# Mutating a nanobody against an HPt domain

Target, an HPt domain-containing protein from a Gammaproteobacteria bacterium: MNDEWGVFDLARYTENFAALDGAAQCEIWTHLQVALTEALSSFENQGLQSNMQTAHQLASALGSIGLIRAGLYFQWIEREAQIPPYASPPNQVIEGLLLRLPVLQKELLRLP

Starting nanobody: EVQLVESGGGLVQAGGSLRLSCVASGITISNYAMAWYRQPPGNERDWVATIIKERTIYADSVKGRFTVSRDNAKNTLYLQMNSLEPEDTATYYCWDGKSGIWGQGTLVTVSS

The two are predicted to dock like this:
Amino acid sequence: MNDEWGVFDLARYTENFAALDGAAQCEIWTHLQVALTEALSSFENQGLQSNMQTAHQLASALGSIGLIRAGLYFQWIEREAQIPPYASPPNQVIEGLLLRLPVLQKELLRLP
Amino acid sequence: EVQLVESGGGLVQAGGSLRLSCVASGITISNYAMAWYRQPPGNERDWVATIIKERTIYADSVKGRFTVSRDNAKNTLYLQMNSLEPEDTATYYCWDGKSGIWGQGTLVTVSS
């Protein structure tokens, strides 16, 4: 399943998290969803420069879980204090991620 | 203090319907991602549905049978469950994306 944020990097996820038990993995996914929900509010209410630490944290978390392209999007914002050329604004990206993460988590649990 | 209180669970025959409610206090639910999870007896919590703003997404196992909605005036999240199956037996939890907290849960038992 692909969306505008590219293919999920299963190898990255596996290296970082697949040895954890199911409860610990669920907590990782839940924590990322909370972080994204908080970030959505912050980006909607504050400018990009006020969100540099938020962008840093999202870039790291998204990259670690295997959503490499989404991680690079926030890394760009952290580095440049601007939206990447031709890219969606942060609120649209974050909303899309919040809808995508639960589906992706369930797909991972079904993989052999 | 944020509180989530689920209700509406009970015993129902296979093929039946139930509507679950989650009344929130200390948070305005229209501003945040909200979700339903369920925990079957002896198993881990499993994602059911997410709502953010006007957008919804469902686990494949419940698509077409379950509908999440909210009433912002009552600060209440709903889960309408139709065509219930014994496999839907679980404790159902409301989840708040801002705080990451869970309600106490409401038990749904579907008998054959």

The site is largely helical. It combines the target's hydrophobic Val34, Leu98, Leu99, Pro102 and Val103 with polar Gln33 and Thr37 and charged Glu44, Glu95 and Lys106. Numbering is sequential along each chain, not by an antibody scheme.

All structures and outcomes here are computed rather than measured, so real binding may differ. Each trial mutates the parent sequence, the best nanobody so far, and is compared with it.

## Glycine 97 to glutamine

What happens when CDR3's Gly97 becomes glutamine?

Prediction: Binding is greatly reduced. Glycine only grazes the target's Gln33, Val34 and Thr37, and with glutamine no reliable pose emerges. A long polar side chain may fit poorly here.

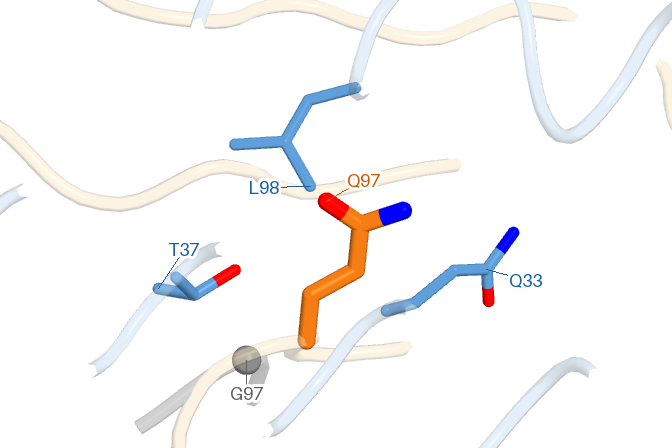
Glycine 97 to glutamine near the target's Gln33, Thr37 and Leu98, with the old side chain gray, the new one orange and target residues blue. Throughout, dashed lines are the polar contacts of just the one model drawn; some don't hold up in repeat predictions, and the text doesn't count them.

## Arginine 55 to isoleucine, glycine 97 to asparagine

How does isoleucine at CDR2 position 55 fare alongside asparagine at 97?

Prediction: The pair ranks far lower. Arg55 rests against the target's Leu99 in the parent, while the variant's placement is uncertain. Either mutation could be responsible.

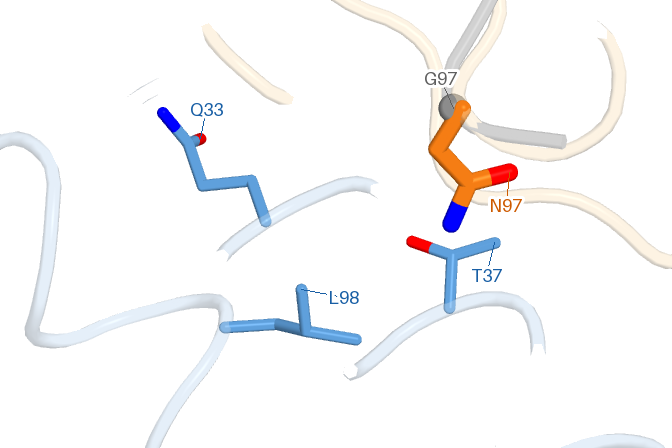
Glycine 97 to asparagine, overlaid on the parent's pose, near the target's Gln33, Thr37 and Leu98.

## Alanine 33 to glutamate

What does glutamate do in place of CDR1's Ala33?

Prediction: It is strongly deleterious. Alanine lightly touches the target's Thr37, and the variant has no dependable pose. There may be little room for a larger side chain.

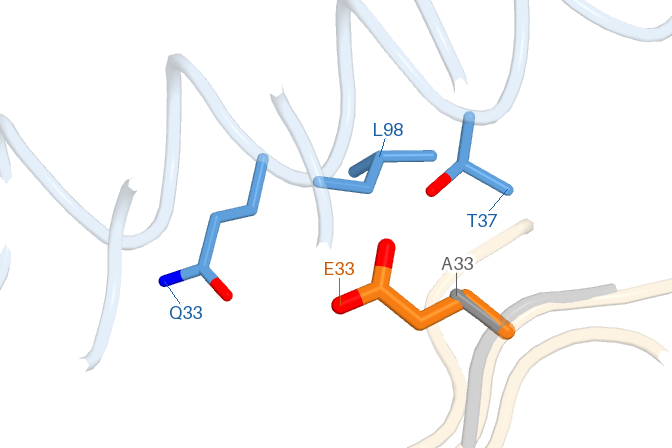
Alanine 33 to glutamate, overlaid on the parent's pose, near the target's Gln33, Thr37 and Leu98.

## Alanine 59 to asparagine, glycine 100 to methionine

What follows from asparagine at CDR2 position 59 with methionine at CDR3 position 100?

Prediction: A much weaker binder is expected. In the parent, Ala59 lies against the target's Lys106 and Gly100 brushes its Val34. Both replacements add bulk, but without a trustworthy pose neither can be singled out.

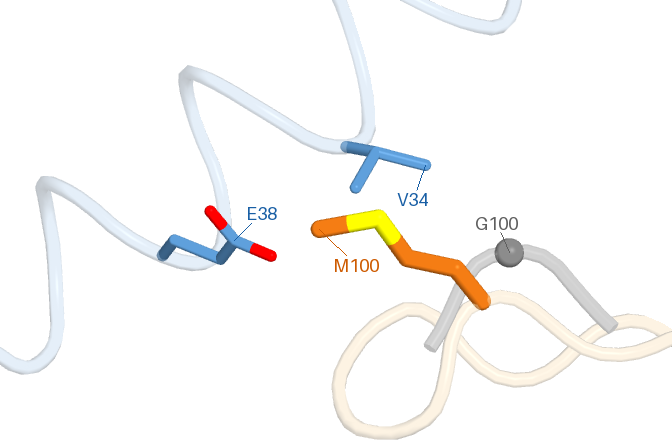
Glycine 100 to methionine, overlaid on the parent's pose, near the target's Val34 and Glu38.

## Isoleucine 52 to leucine

How does leucine compare with CDR2's Ile52?

Prediction: It ranks lower. Isoleucine sits against the target's Glu95, Leu98 and Leu99, whereas leucine leaves the pose uncertain. The two are the same size but leucine branches farther from the backbone, so shape probably matters.

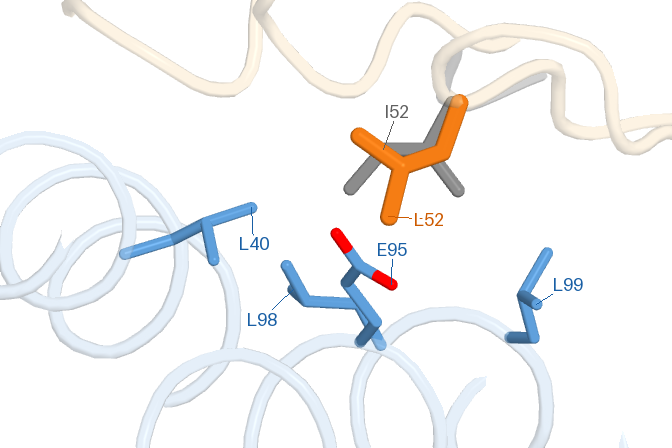
Isoleucine 52 to leucine near the target's Leu40, Glu95, Leu98 and Leu99.

## Isoleucine 52 to valine

How does valine compare at the same position?

Prediction: Binding is greatly improved. Valine keeps the contacts with the target's Leu98 and Leu99, though not Glu95 in this model. It retains isoleucine's branching next to the backbone with one carbon fewer, which may allow a snugger fit. This variant becomes the parent sequence.

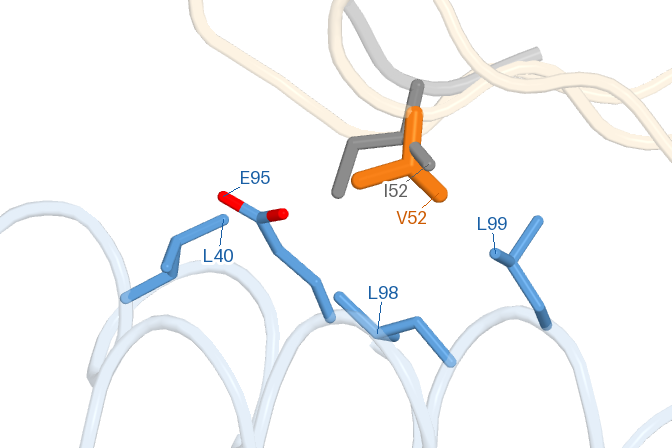
Isoleucine 52 to valine near the target's Leu40, Glu95, Leu98 and Leu99.

## Tryptophan 95 to glutamine

What happens when Trp95, at the base of CDR3, becomes glutamine?

Prediction: The variant ranks far lower. Tryptophan covers the target's Thr30, Gln33 and Val34, while glutamine offers a hydrogen bond to Gln33. The nanobody's Gly97 backbone gains a hydrogen bond to the target's Thr37, and its Ala59 loses the target's Lys106. The new bonds apparently cannot replace a broad aromatic surface.

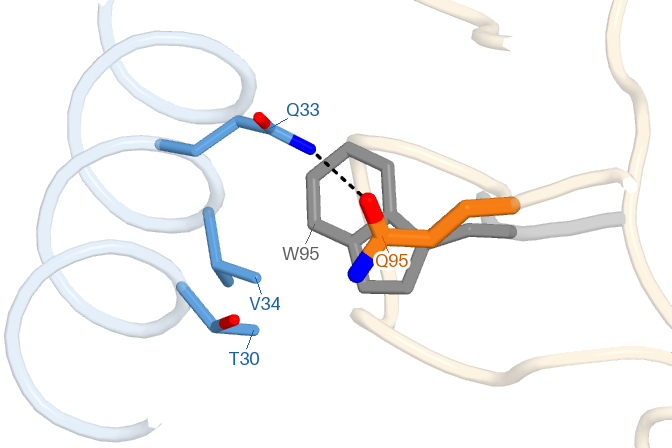
Tryptophan 95 to glutamine near the target's Thr30, Gln33 and Val34.

## Lysine 53 to aspartate

What does reversing the charge of CDR2's Lys53 do?

Prediction: It is strongly deleterious. Lysine forms a salt bridge with the target's Glu44, and with aspartate no convincing pose remains. A negative charge is probably repelled by the target's Glu44 and Glu95.

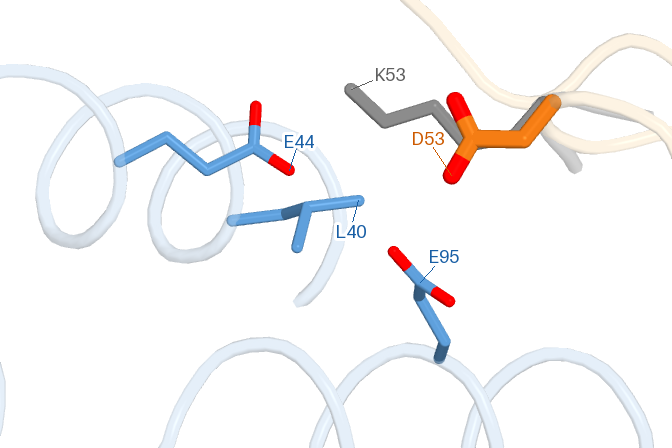
Lysine 53 to aspartate, overlaid on the parent's pose, near the target's Leu40, Glu44 and Glu95.

## Glycine 97 to isoleucine, lysine 98 to glycine

How does CDR3 respond to isoleucine at 97 and glycine at 98?

Prediction: A stronger binder is expected. Ile97 presses against the target's Gln33, Val34 and Thr37, which glycine only grazed. Position 98 skims the target's Val34, Thr37 and Glu38 both before and after. Elsewhere, the nanobody's Tyr32 gains the target's Ser41, while its Ala33 and Trp95 lose the target's Leu98 and Val34, respectively.

Hydrophobic packing at 97 is a plausible cause, but neither mutation is tested alone. Both are carried forward.

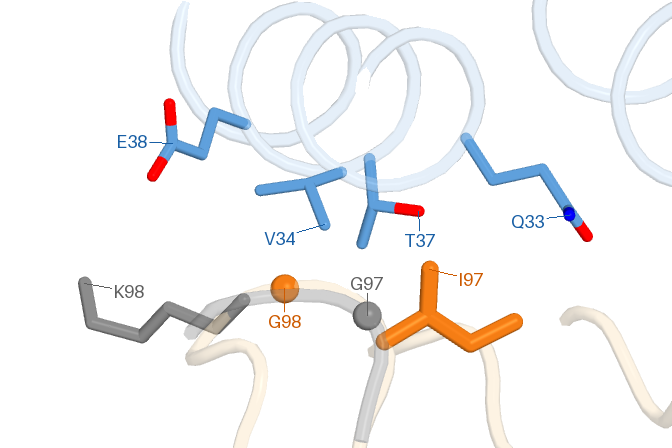
Glycine 97 to isoleucine and lysine 98 to glycine near the target's Gln33, Val34, Thr37 and Glu38.

## Threonine 50 to alanine

What is the effect of shortening CDR2's Thr50 to alanine?

Prediction: Binding is greatly reduced. Threonine has only faint contact with the target's Leu98 and Pro102, yet alanine leaves no reliable pose. The contacts do not explain so large an effect.

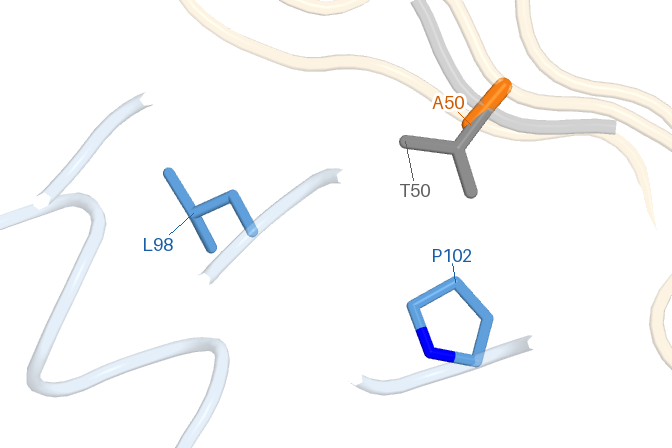
Threonine 50 to alanine, overlaid on the parent's pose, near the target's Leu98 and Pro102.

## Tyrosine 32 to asparagine

What happens when CDR1's Tyr32 becomes asparagine?

Prediction: The mutation is beneficial. Tyrosine leans on the target's Ser41 and hydrogen-bonds to it, whereas asparagine makes no consistent target contact. The gain is therefore not explained by contacts. Asn32 joins the parent sequence.

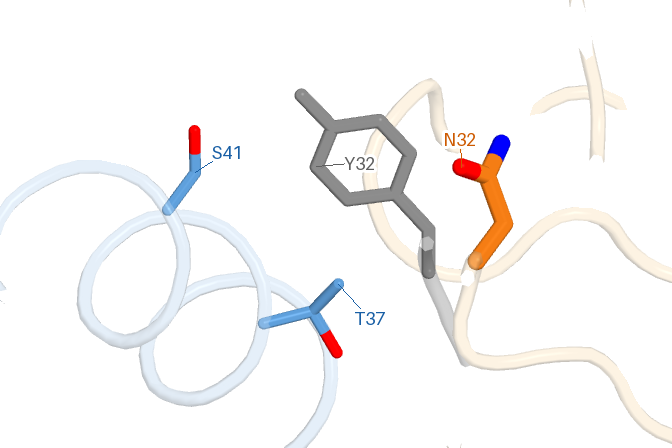
Tyrosine 32 to asparagine near the target's Thr37 and Ser41.

## Threonine 50 to arginine, alanine 59 to tyrosine

How do arginine at 50 and tyrosine at 59 fare together in CDR2?

Prediction: They rank far lower. Where threonine skimmed the target's Leu98, Leu99 and Pro102, arginine lies against Pro102 and hydrogen-bonds to Gln33. Tyr59 gives up alanine's contact with the target's Lys106 and just reaches Glu107. The nanobody's Lys53 gains packing against the target's Glu95, but its Trp47 loses the target's Val103. Either bulky residue may displace the nanobody.

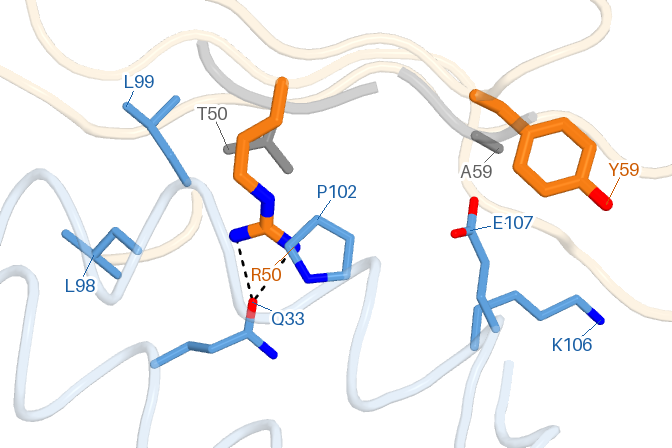
Threonine 50 to arginine and alanine 59 to tyrosine near the target's Gln33, Pro102, Lys106 and Glu107.

## Isoleucine 57 to leucine

What comes of swapping CDR2's Ile57 for leucine?

Prediction: A much weaker binder is expected. Isoleucine spans the target's Leu99 and Val103, while leucine meets Leu99 and Arg100. The nanobody's Ala59 also loses the target's Lys106. The altered branching seems to pull this stretch out of alignment with the helix.

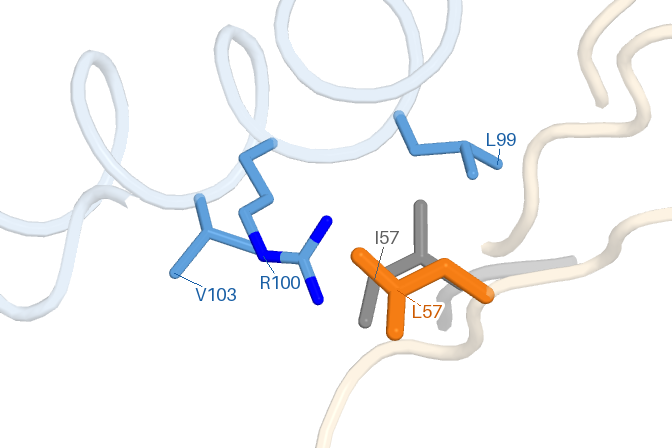
Isoleucine 57 to leucine near the target's Leu99, Arg100 and Val103.

## Threonine 50 to leucine, valine 52 to arginine

What does leucine at 50 do together with arginine at 52?

Prediction: The pair is strongly deleterious. In the parent, Thr50 brushes the target's Leu98, Leu99 and Pro102, and Val52 nestles against Glu95, Leu98 and Leu99. The variant has no dependable pose. Crowding or a charge beside the leucines could be the cause, but the mutations' effects cannot be separated.

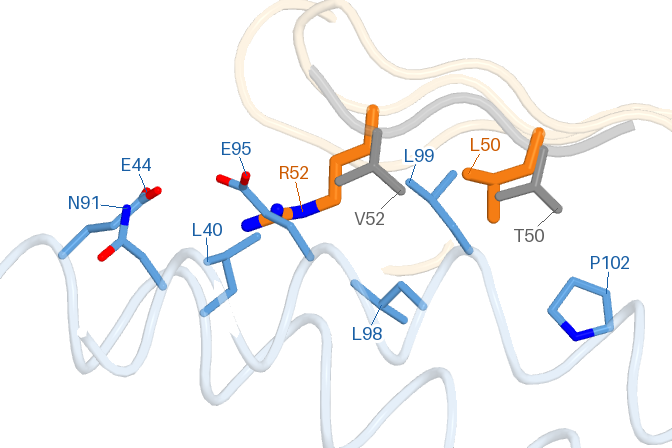
Valine 52 to arginine and threonine 50 to leucine, overlaid on the parent's pose, near the target's Glu95, Leu98, Leu99 and Pro102.

## Valine 52 to phenylalanine

How does phenylalanine fare in place of Val52?

Prediction: It ranks far lower. Valine's fit against the target's Glu95, Leu98 and Leu99 gives way to an uncertain pose. The ring is hydrophobic but probably too large.

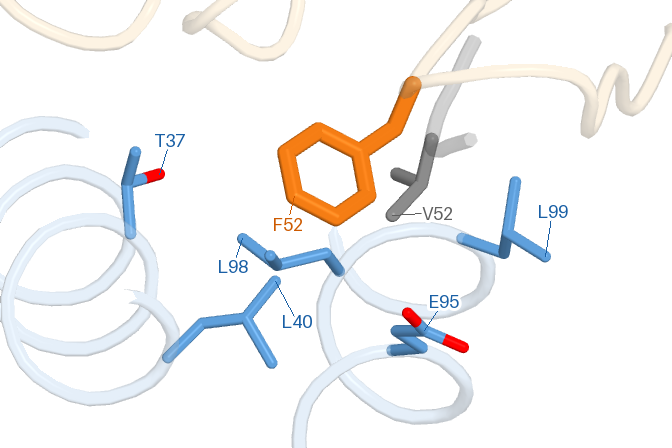
Valine 52 to phenylalanine near the target's Leu40, Glu95, Leu98 and Leu99.

## Lysine 53 to alanine

What happens when Lys53 becomes an uncharged alanine?

Prediction: Binding is greatly reduced. Lysine's salt bridges to the target's Glu44 and Glu95 disappear, leaving a faint contact with Glu95. Together with the aspartate trial, this suggests that avoiding repulsion is not enough and the positive charge itself contributes.

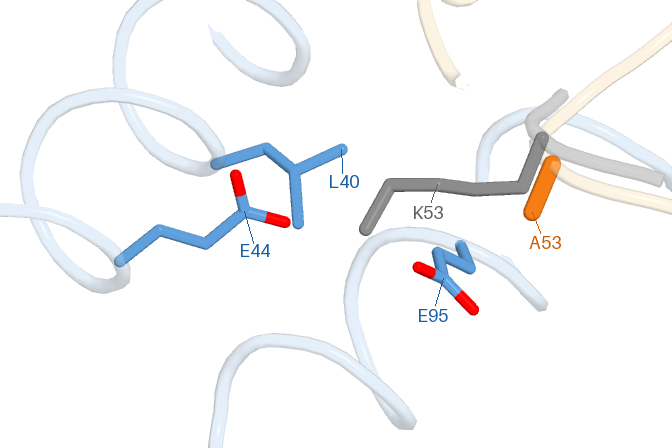
Lysine 53 to alanine near the target's Leu40, Glu44 and Glu95.

## Alanine 33 to leucine

What does leucine do in place of Ala33?

Prediction: A much weaker binder is expected. Alanine grazes the target's Thr37 and Leu98, and leucine yields no convincing pose. Since glutamate also ranks far lower, size is a likelier obstacle than charge.

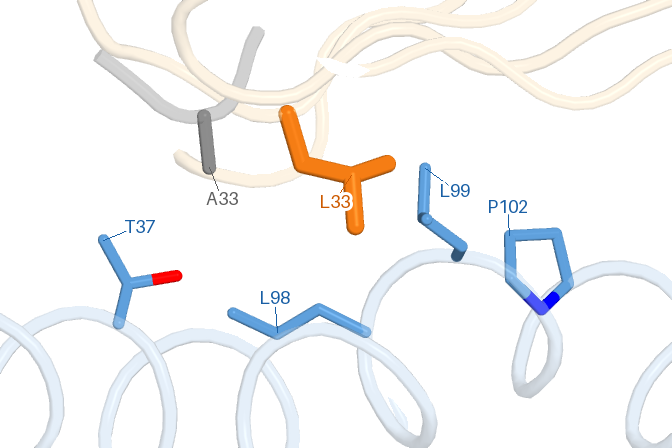
Alanine 33 to leucine near the target's Thr37, Leu98, Leu99 and Pro102.

## Valine 52 to glycine

What follows from removing the side chain of Val52?

Prediction: The mutation is strongly deleterious. Glycine has no side chain to set against the target's Glu95, Leu98 and Leu99, and the pose becomes unreliable. The position seems to need filling, within a narrow size range.

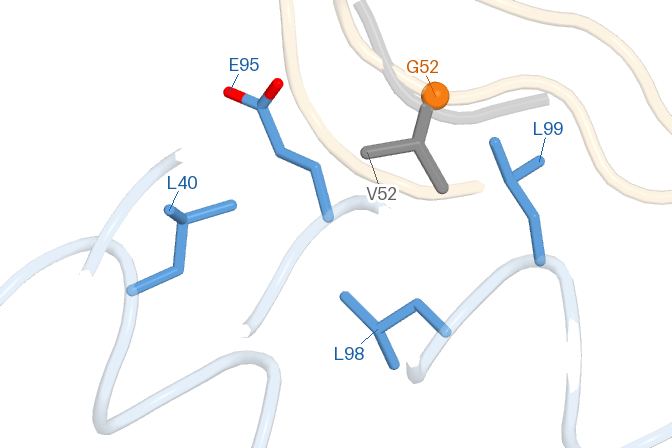
Valine 52 to glycine, overlaid on the parent's pose, near the target's Leu40, Glu95, Leu98 and Leu99.

## The final design

The best design overall is: EVQLVESGGGLVQAGGSLRLSCVASGITISNNAMAWYRQPPGNERDWVATIVKERTIYADSVKGRFTVSRDNAKNTLYLQMNSLEPEDTATYYCWDIGSGIWGQGTLVTVSS

It carries tyrosine 32 to asparagine, isoleucine 52 to valine, glycine 97 to isoleucine and lysine 98 to glycine. It ranks far higher than the starting nanobody, and its interface is predicted with confidence.

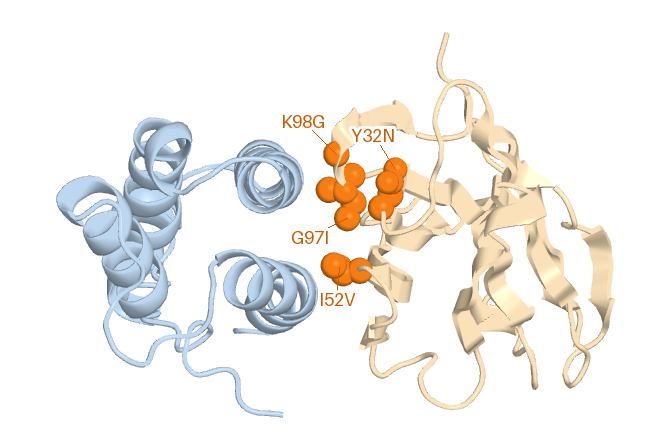
The whole final complex, with the target pale blue, the nanobody pale orange and side chains that differ from the start as orange spheres.

## What this target wants from a binder

The predictions favor closely fitted hydrophobic side chains on the target's Leu98, Leu99, Pro102 and Val103. The nanobody supplies valine at 52 and isoleucine at 57, supported by Trp47 and Arg55. On the target's Thr30, Gln33 and Val34, they favor the aromatic Trp95 and the nonpolar Ile97, the latter tested only with Gly98.

Opposite charges complete the modelled interface. The nanobody's Lys53 pairs with the target's Glu44 and Glu95. Its framework Asp46 and Asp60, neither varied here, pair with the target's Lys106 and Arg110, respectively.

The predictions also favor keeping the nanobody's Ala33 and Thr50, and prefer asparagine to tyrosine at 32. Ala59 is retained, though its replacements are tested only in pairs. They argue against glutamine at 95 or 97, losing the positive charge at 53, added bulk at 33, a large side chain or none at 52, and even the seemingly mild exchange of isoleucine for leucine at 52 or 57.